The target is a bacterial protein with a histidine triad (HIT) domain. Its site consists mostly of loops, with some helix and strand residues, and places hydrophobic patches beside an acidic stretch.

Target sequence: MTRAADCPLCESDGGVVVWRNAALRVVLPDEPDYPGFCRVIWEDHVAELSDLDAPSRGQLFDAIVVVERVLRAHLACDKVNVASLGNMVAHQHWHVIPRFRDDAHFPQSVWSARQREVAPDVLTARRARAATVGIALRDALDNAFAPRP

Starting nanobody (VHH): QVQLQESGGGLVQPGGSLRLSCAASGFTLGWYTMSWVRQAPGEGREWVSYILAEIGNTDYADSVKGRFTIARDNVKNTLYLLMDSLKSDDTAVYYCARSKSLLQLTVPLSDLGVWGQGTQVTVSS

All structures and outcomes here come from computation, and none is measured. Residues are numbered sequentially along each chain, without an antibody numbering scheme.

At the start, the binder's CDR1 lies against target Pro8 and Val89, and CDR2 against target Leu85 and Trp111. CDR3 reaches target Arg39 and follows the acidic loop from Asp30 to Asp33.

## Mutant 1: p.Leu105Val

Binder Leu105, in CDR3, touches target Glu31, Phe37, Val110 and Trp111, and its backbone hydrogen bonds to Glu31. With valine, predicted binding is much stronger, and this mutant replaces the starting design as the reference.

Val105 keeps the backbone bond and the contacts with Val110 and Trp111, while binder Thr106 gains a hydrogen bond to the target Asp33 backbone. The smaller side chain may let CDR3 settle more closely.

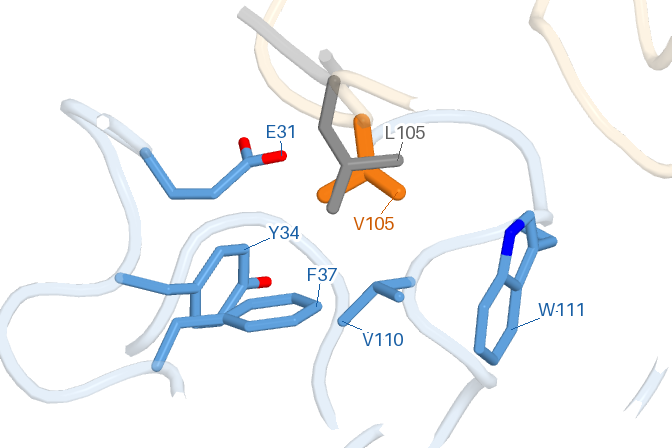
Close-up of p.Leu105Val, with the old side chain gray, the new one orange, and target Glu31, Phe37, Val110 and Trp111 blue. Each close-up shows one of several predicted models, with close polar atoms joined by dashes; the description keeps to bonds found in a majority of the models.

## Mutant 2: p.Thr106Phe

Thr106 of CDR3 rests on target Pro32 and Asp33, hydrogen bonding to Glu31 and the Asp33 backbone. The phenylalanine mutant greatly underperforms the reference in silico.

No reliable binding pose emerges. Losing the hydroxyl and adding a bulky ring probably both disturb the fit to this polar loop.

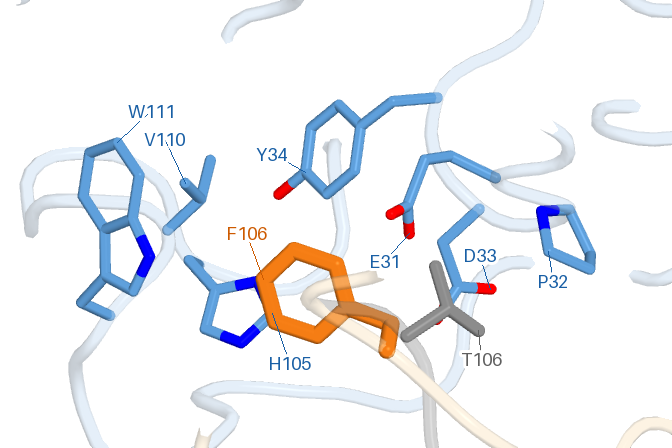
p.Thr106Phe with target Glu31, Pro32, Asp33 and Tyr34.

## Mutant 3: p.Thr106Gly

Glycine removes the threonine side chain that lies along target Glu31 to Asp33. This substitution is predicted to be very harmful, and Thr106 stays.

The model cannot place the binder with confidence. Since glycine adds no bulk, the likely costs are lost side-chain contacts and a more flexible CDR3.

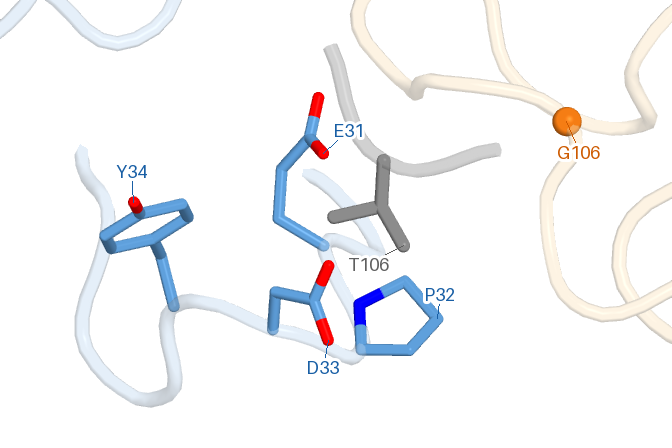
p.Thr106Gly laid onto the reference pose, beside target Glu31, Pro32 and Asp33.

## Mutant 4: p.Leu102Val

Leu102 in CDR3 covers the target's helical Pro8 and Leu9, and its backbone bonds to target Arg39. The valine mutant is expected to be a much weaker binder and is set aside.

Its pose is uncertain, so new contacts cannot be read. Valine may be too short to reach the helix while the backbone stays at Arg39.

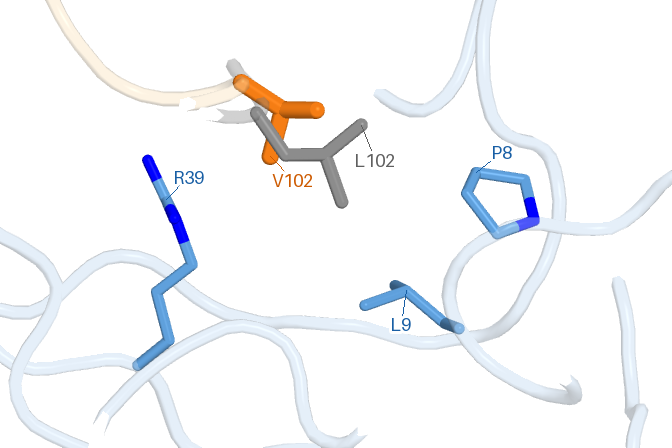
p.Leu102Val laid onto the reference pose, with target Pro8, Leu9 and Arg39.

## Mutant 5: p.Val105Lys

Binder Val105 sits against target Val110 and Trp111, with its backbone bonded to Glu31. Predicted binding is far weaker with lysine, so the reference stands.

There is no dependable pose to inspect. A long, charged side chain is probably costly to bury on this hydrophobic patch, even with a glutamate nearby.

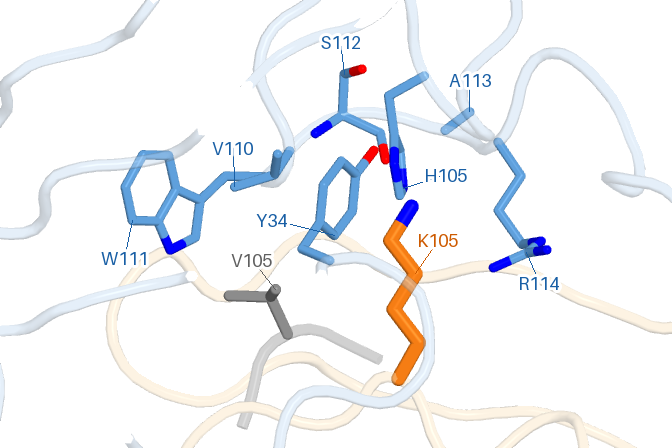
p.Val105Lys laid onto the reference pose, near target Tyr34, Val110 and Trp111.

## Mutant 6: p.Pro108Arg

Pro108 of CDR3 makes no lasting contact with the target. Arginine is predicted to be helpful here and joins Val105 in the reference.

Arg108 forms a salt bridge with target Asp33, which plausibly outweighs its proximity to the like charges of target Arg114 and Arg127. Elsewhere, binder Trp31 gains contact with target Met88, and binder Glu54 trades a hydrogen bond to target His93 for one to the Asn87 backbone.

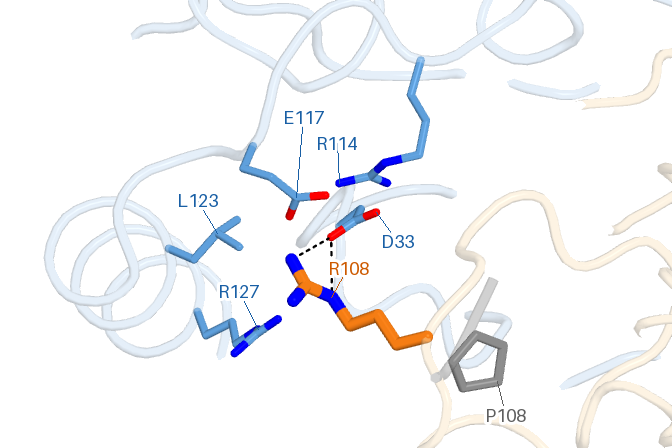
p.Pro108Arg with target Asp33, Arg114, Glu117 and Arg127.

## Mutant 7: p.Thr106Tyr

Tyrosine replaces the binder threonine that hydrogen bonds to target Glu31 and the Asp33 backbone. The mutant underperforms in silico and is not kept.

Tyr106 touches target Asp33 and Arg114 and hydrogen bonds to the latter, but all of threonine's bonds to the acidic loop disappear. Its hydroxyl apparently sits too far from the backbone to do the same job.

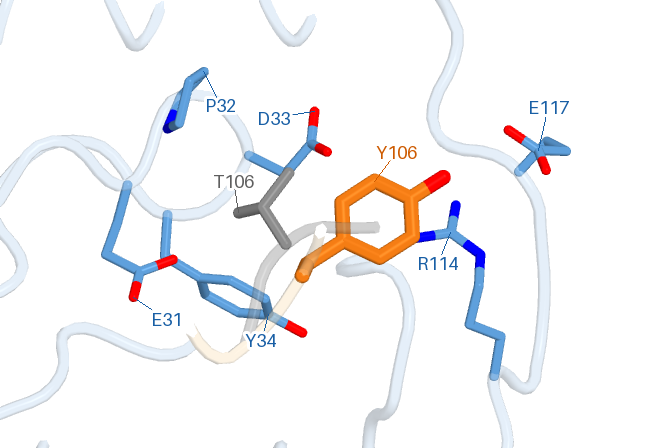
p.Thr106Tyr with target Glu31, Asp33 and Arg114.

## Mutant 8: p.Val105Ile

In the current reference, binder Val105 contacts target Tyr34, Val110 and Trp111. Isoleucine is predicted to be harmless but brings no clear gain, so valine remains.

Ile105 keeps the backbone bond, adds packing against target Glu31 and Phe37, and loses Trp111. These changes may cancel out, which would be reasonable for two similar beta-branched hydrophobic residues.

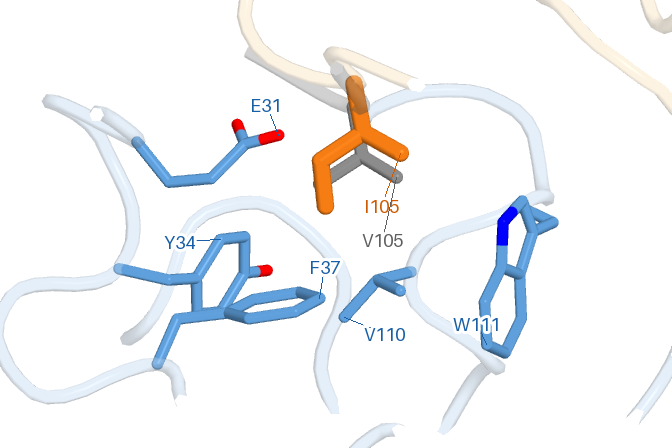
p.Val105Ile among target Glu31, Tyr34, Phe37, Val110 and Trp111.

## Mutant 9: p.Ser101Glu

Ser101 of CDR3 only grazes target Asp30. With glutamate, predicted binding is essentially unchanged, and the reference keeps serine.

Glu101 packs against Asp30, bringing two negative charges together. Among other shifts, binder Asp111 is no longer close to Asp30, and binder Gln104 loses contact with target Glu31. Added packing and charge repulsion may roughly balance.

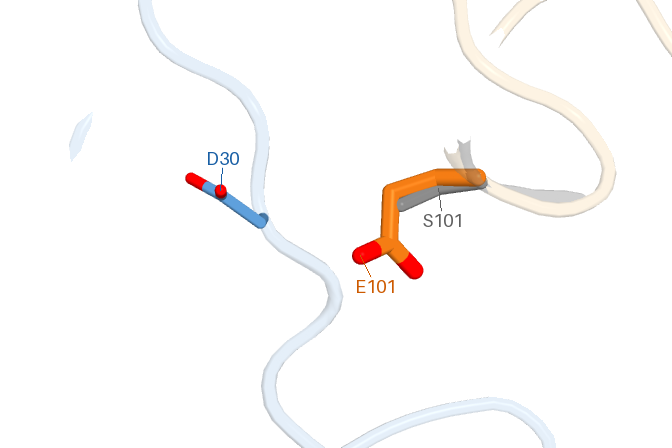
p.Ser101Glu beside target Asp30.

## Mutant 10: p.Val105Arg

Arginine takes the place of the binder valine nestled among target Tyr34, Val110 and Trp111. The result is expected to be a far weaker binder and is dropped.

Arg105 retains the backbone bond to target Glu31 but packs only against Trp111, and binder Thr106 loses its bond to the target Asp33 backbone. A long, charged residue seems both to fit the patch poorly and to unsettle its neighbour.

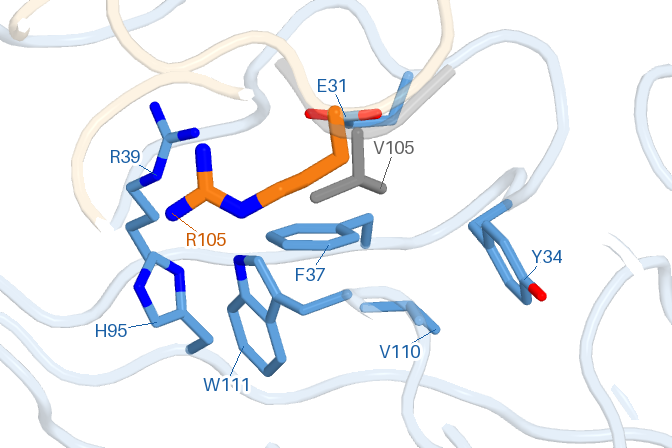
p.Val105Arg with target Glu31, Tyr34, Val110 and Trp111.

## Mutant 11: p.Asp111Thr

Binder Asp111, in CDR3, touches target Pro32 and lies near the like charge of target Asp30. The threonine mutant outperforms the reference in silico and takes its place.

Thr111 preserves the Pro32 contact without the charge, so reduced repulsion is a likely reason. Binder Arg108 also gains a salt bridge to target Glu117, binder Gln104 bonds to the target Asp30 backbone, and binder Val105 reaches target Phe37.

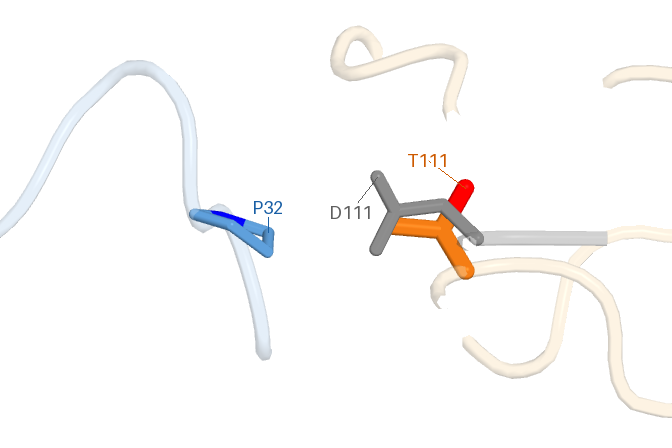
p.Asp111Thr beside target Pro32.

## Mutant 12: p.Leu103Tyr

Leu103 of CDR3 lies against target Val89 and His93, with a backbone hydrogen bond to Arg39. Tyrosine is predicted to be very harmful, and leucine is retained.

Tyr103 keeps these contacts and adds packing against Arg39, so the contacts do not explain the loss. The rigid, hydroxyl-bearing ring may simply fit this space poorly.

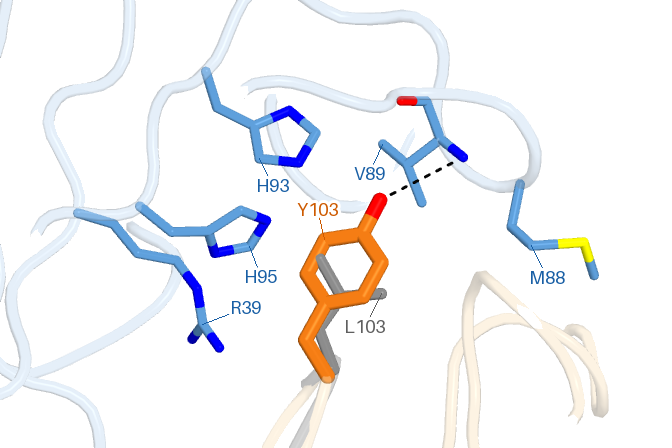
p.Leu103Tyr with target Arg39, Val89 and His93.

## Mutant 13: p.Trp31Phe

Trp31 in CDR1 covers target Asp6, Pro8 and Val89 and hydrogen bonds to the Met88 backbone. The phenylalanine mutant performs about as well in silico, leaving the reference as it is.

Phe31 touches Pro8, Met88 and Val89 without the hydrogen bond. This suggests that packing matters more here than that bond does.

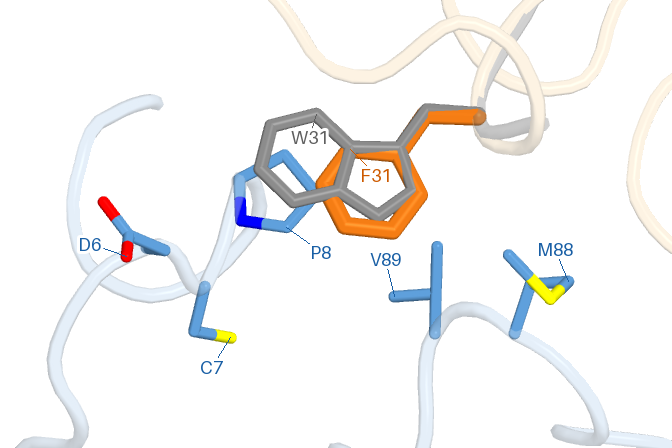
p.Trp31Phe with target Asp6, Pro8, Met88 and Val89.

## Mutant 14: p.Ser101Glu

The substitution from mutant 9 recurs in a reference that carries Thr111, where binder Ser101 still only brushes target Asp30. Predicted binding is stronger, and Glu101 is carried forward.

Glutamate now contacts target Pro29 as well as Asp30 and hydrogen bonds to the Asp30 backbone, although the like charges remain close. The two backgrounds differ only at binder position 111, so removing that acid probably makes a new one easier to accommodate.

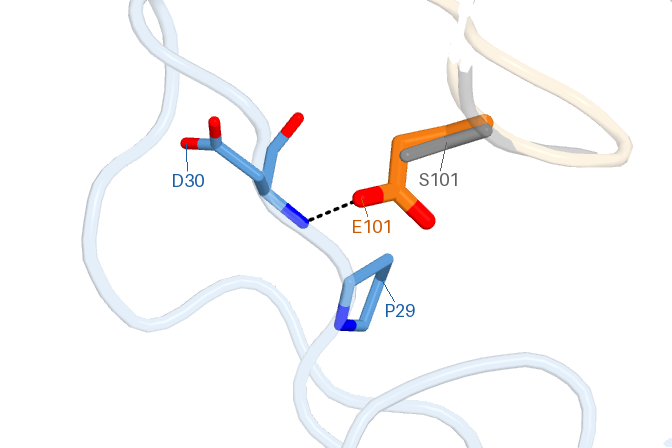
p.Ser101Glu beside target Pro29 and Asp30.

## Mutant 15: p.Glu54Arg

Glu54 of CDR2 touches target Leu85 and hydrogen bonds to His93 and the Gly86 backbone. Reversing its charge is expected to give a much weaker binder, so glutamate stays.

Arg54 loses those partners and instead rests on target Met88, bonding to its backbone. The new contact evidently fails to make up for the old ones, perhaps because arginine cannot replace a carboxylate as a hydrogen bond acceptor.

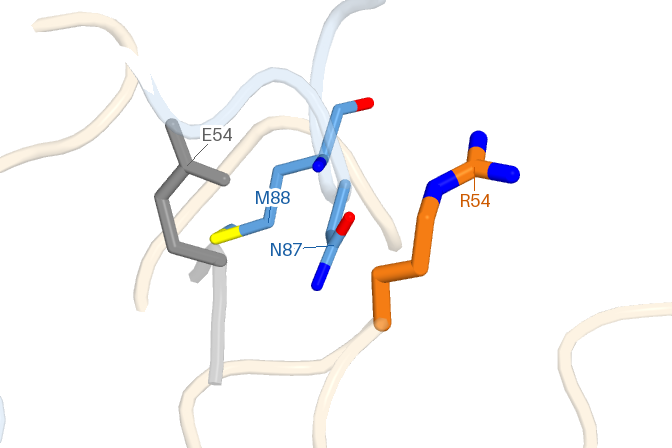
p.Glu54Arg with the reference binder laid onto the new pose, near target Asn87 and Met88.

## Mutant 16: p.Thr106Lys

Binder Thr106 still packs against target Pro32 and Asp33 and bonds to Glu31 and the Asp33 backbone. With lysine, the design underperforms by a wide margin in silico and is not kept.

Lys106 touches target Asp33, Tyr34 and His105, but of its hydrogen bonds only the one from its backbone to Glu31 survives. Its charge approaches target Arg114, and binder Arg108 loses the salt bridge to target Glu117. Lost bonds and repulsion probably both contribute.

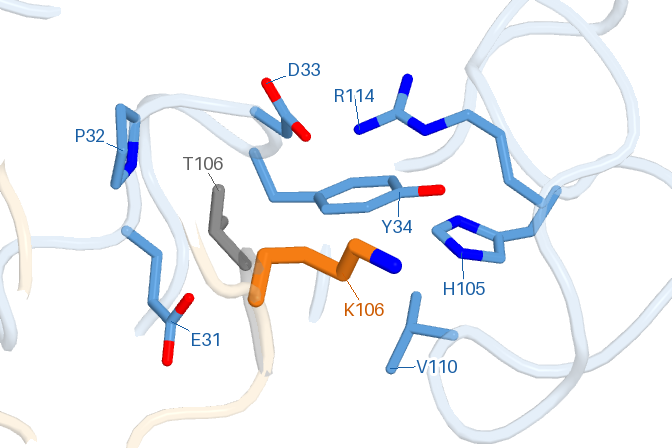
p.Thr106Lys with target Glu31, Asp33, Tyr34, His105 and Arg114.

## The resulting design

The best design is mutant 14, p.Ser101Glu/p.Leu105Val/p.Pro108Arg/p.Asp111Thr relative to the start. Its predicted binding is much stronger than that of the starting nanobody, and its interface is modelled with confidence.

Final sequence: QVQLQESGGGLVQPGGSLRLSCAASGFTLGWYTMSWVRQAPGEGREWVSYILAEIGNTDYADSVKGRFTIARDNVKNTLYLLMDSLKSDDTAVYYCARSKELLQVTVRLSTLGVWGQGTQVTVSS

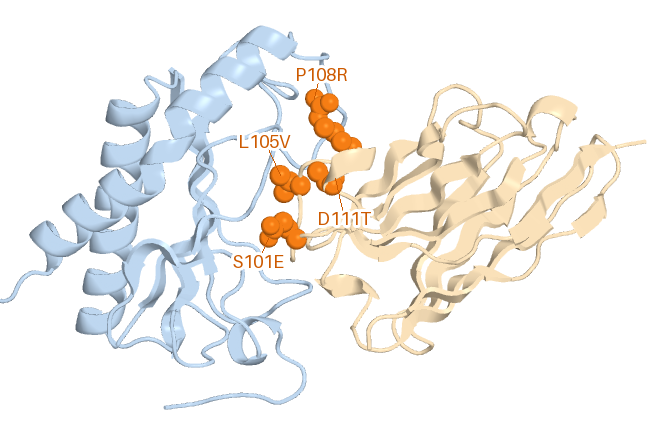
The whole final complex, with the target pale blue, the binder pale orange, and side chains that differ from the start as orange spheres.

## What the predictions favor

CDR3 carries most of the modelled interface, with backbone hydrogen bonds to target Glu31 and Arg39. The predictions favor leucine at binder positions 102 and 103, a compact valine or isoleucine at 105 against the patch around target Val110, and threonine at 106 to bond with the acidic loop. Outside CDR3, they favor binder Glu54 facing target Gly86 and His93, and accept tryptophan or phenylalanine at 31. Binder Leu52, Ile55 and Asn57 contact target Trp111 but are not varied.

The preferred charge depends on position: arginine at binder 108 to pair with target Asp33 and Glu117, neutral threonine at 111, and glutamate at 101 once Asp111 is replaced. The predictions argue against lysine or arginine at 105, arginine at 54, valine at 102, tyrosine at 103, and glycine, lysine, phenylalanine or tyrosine at 106.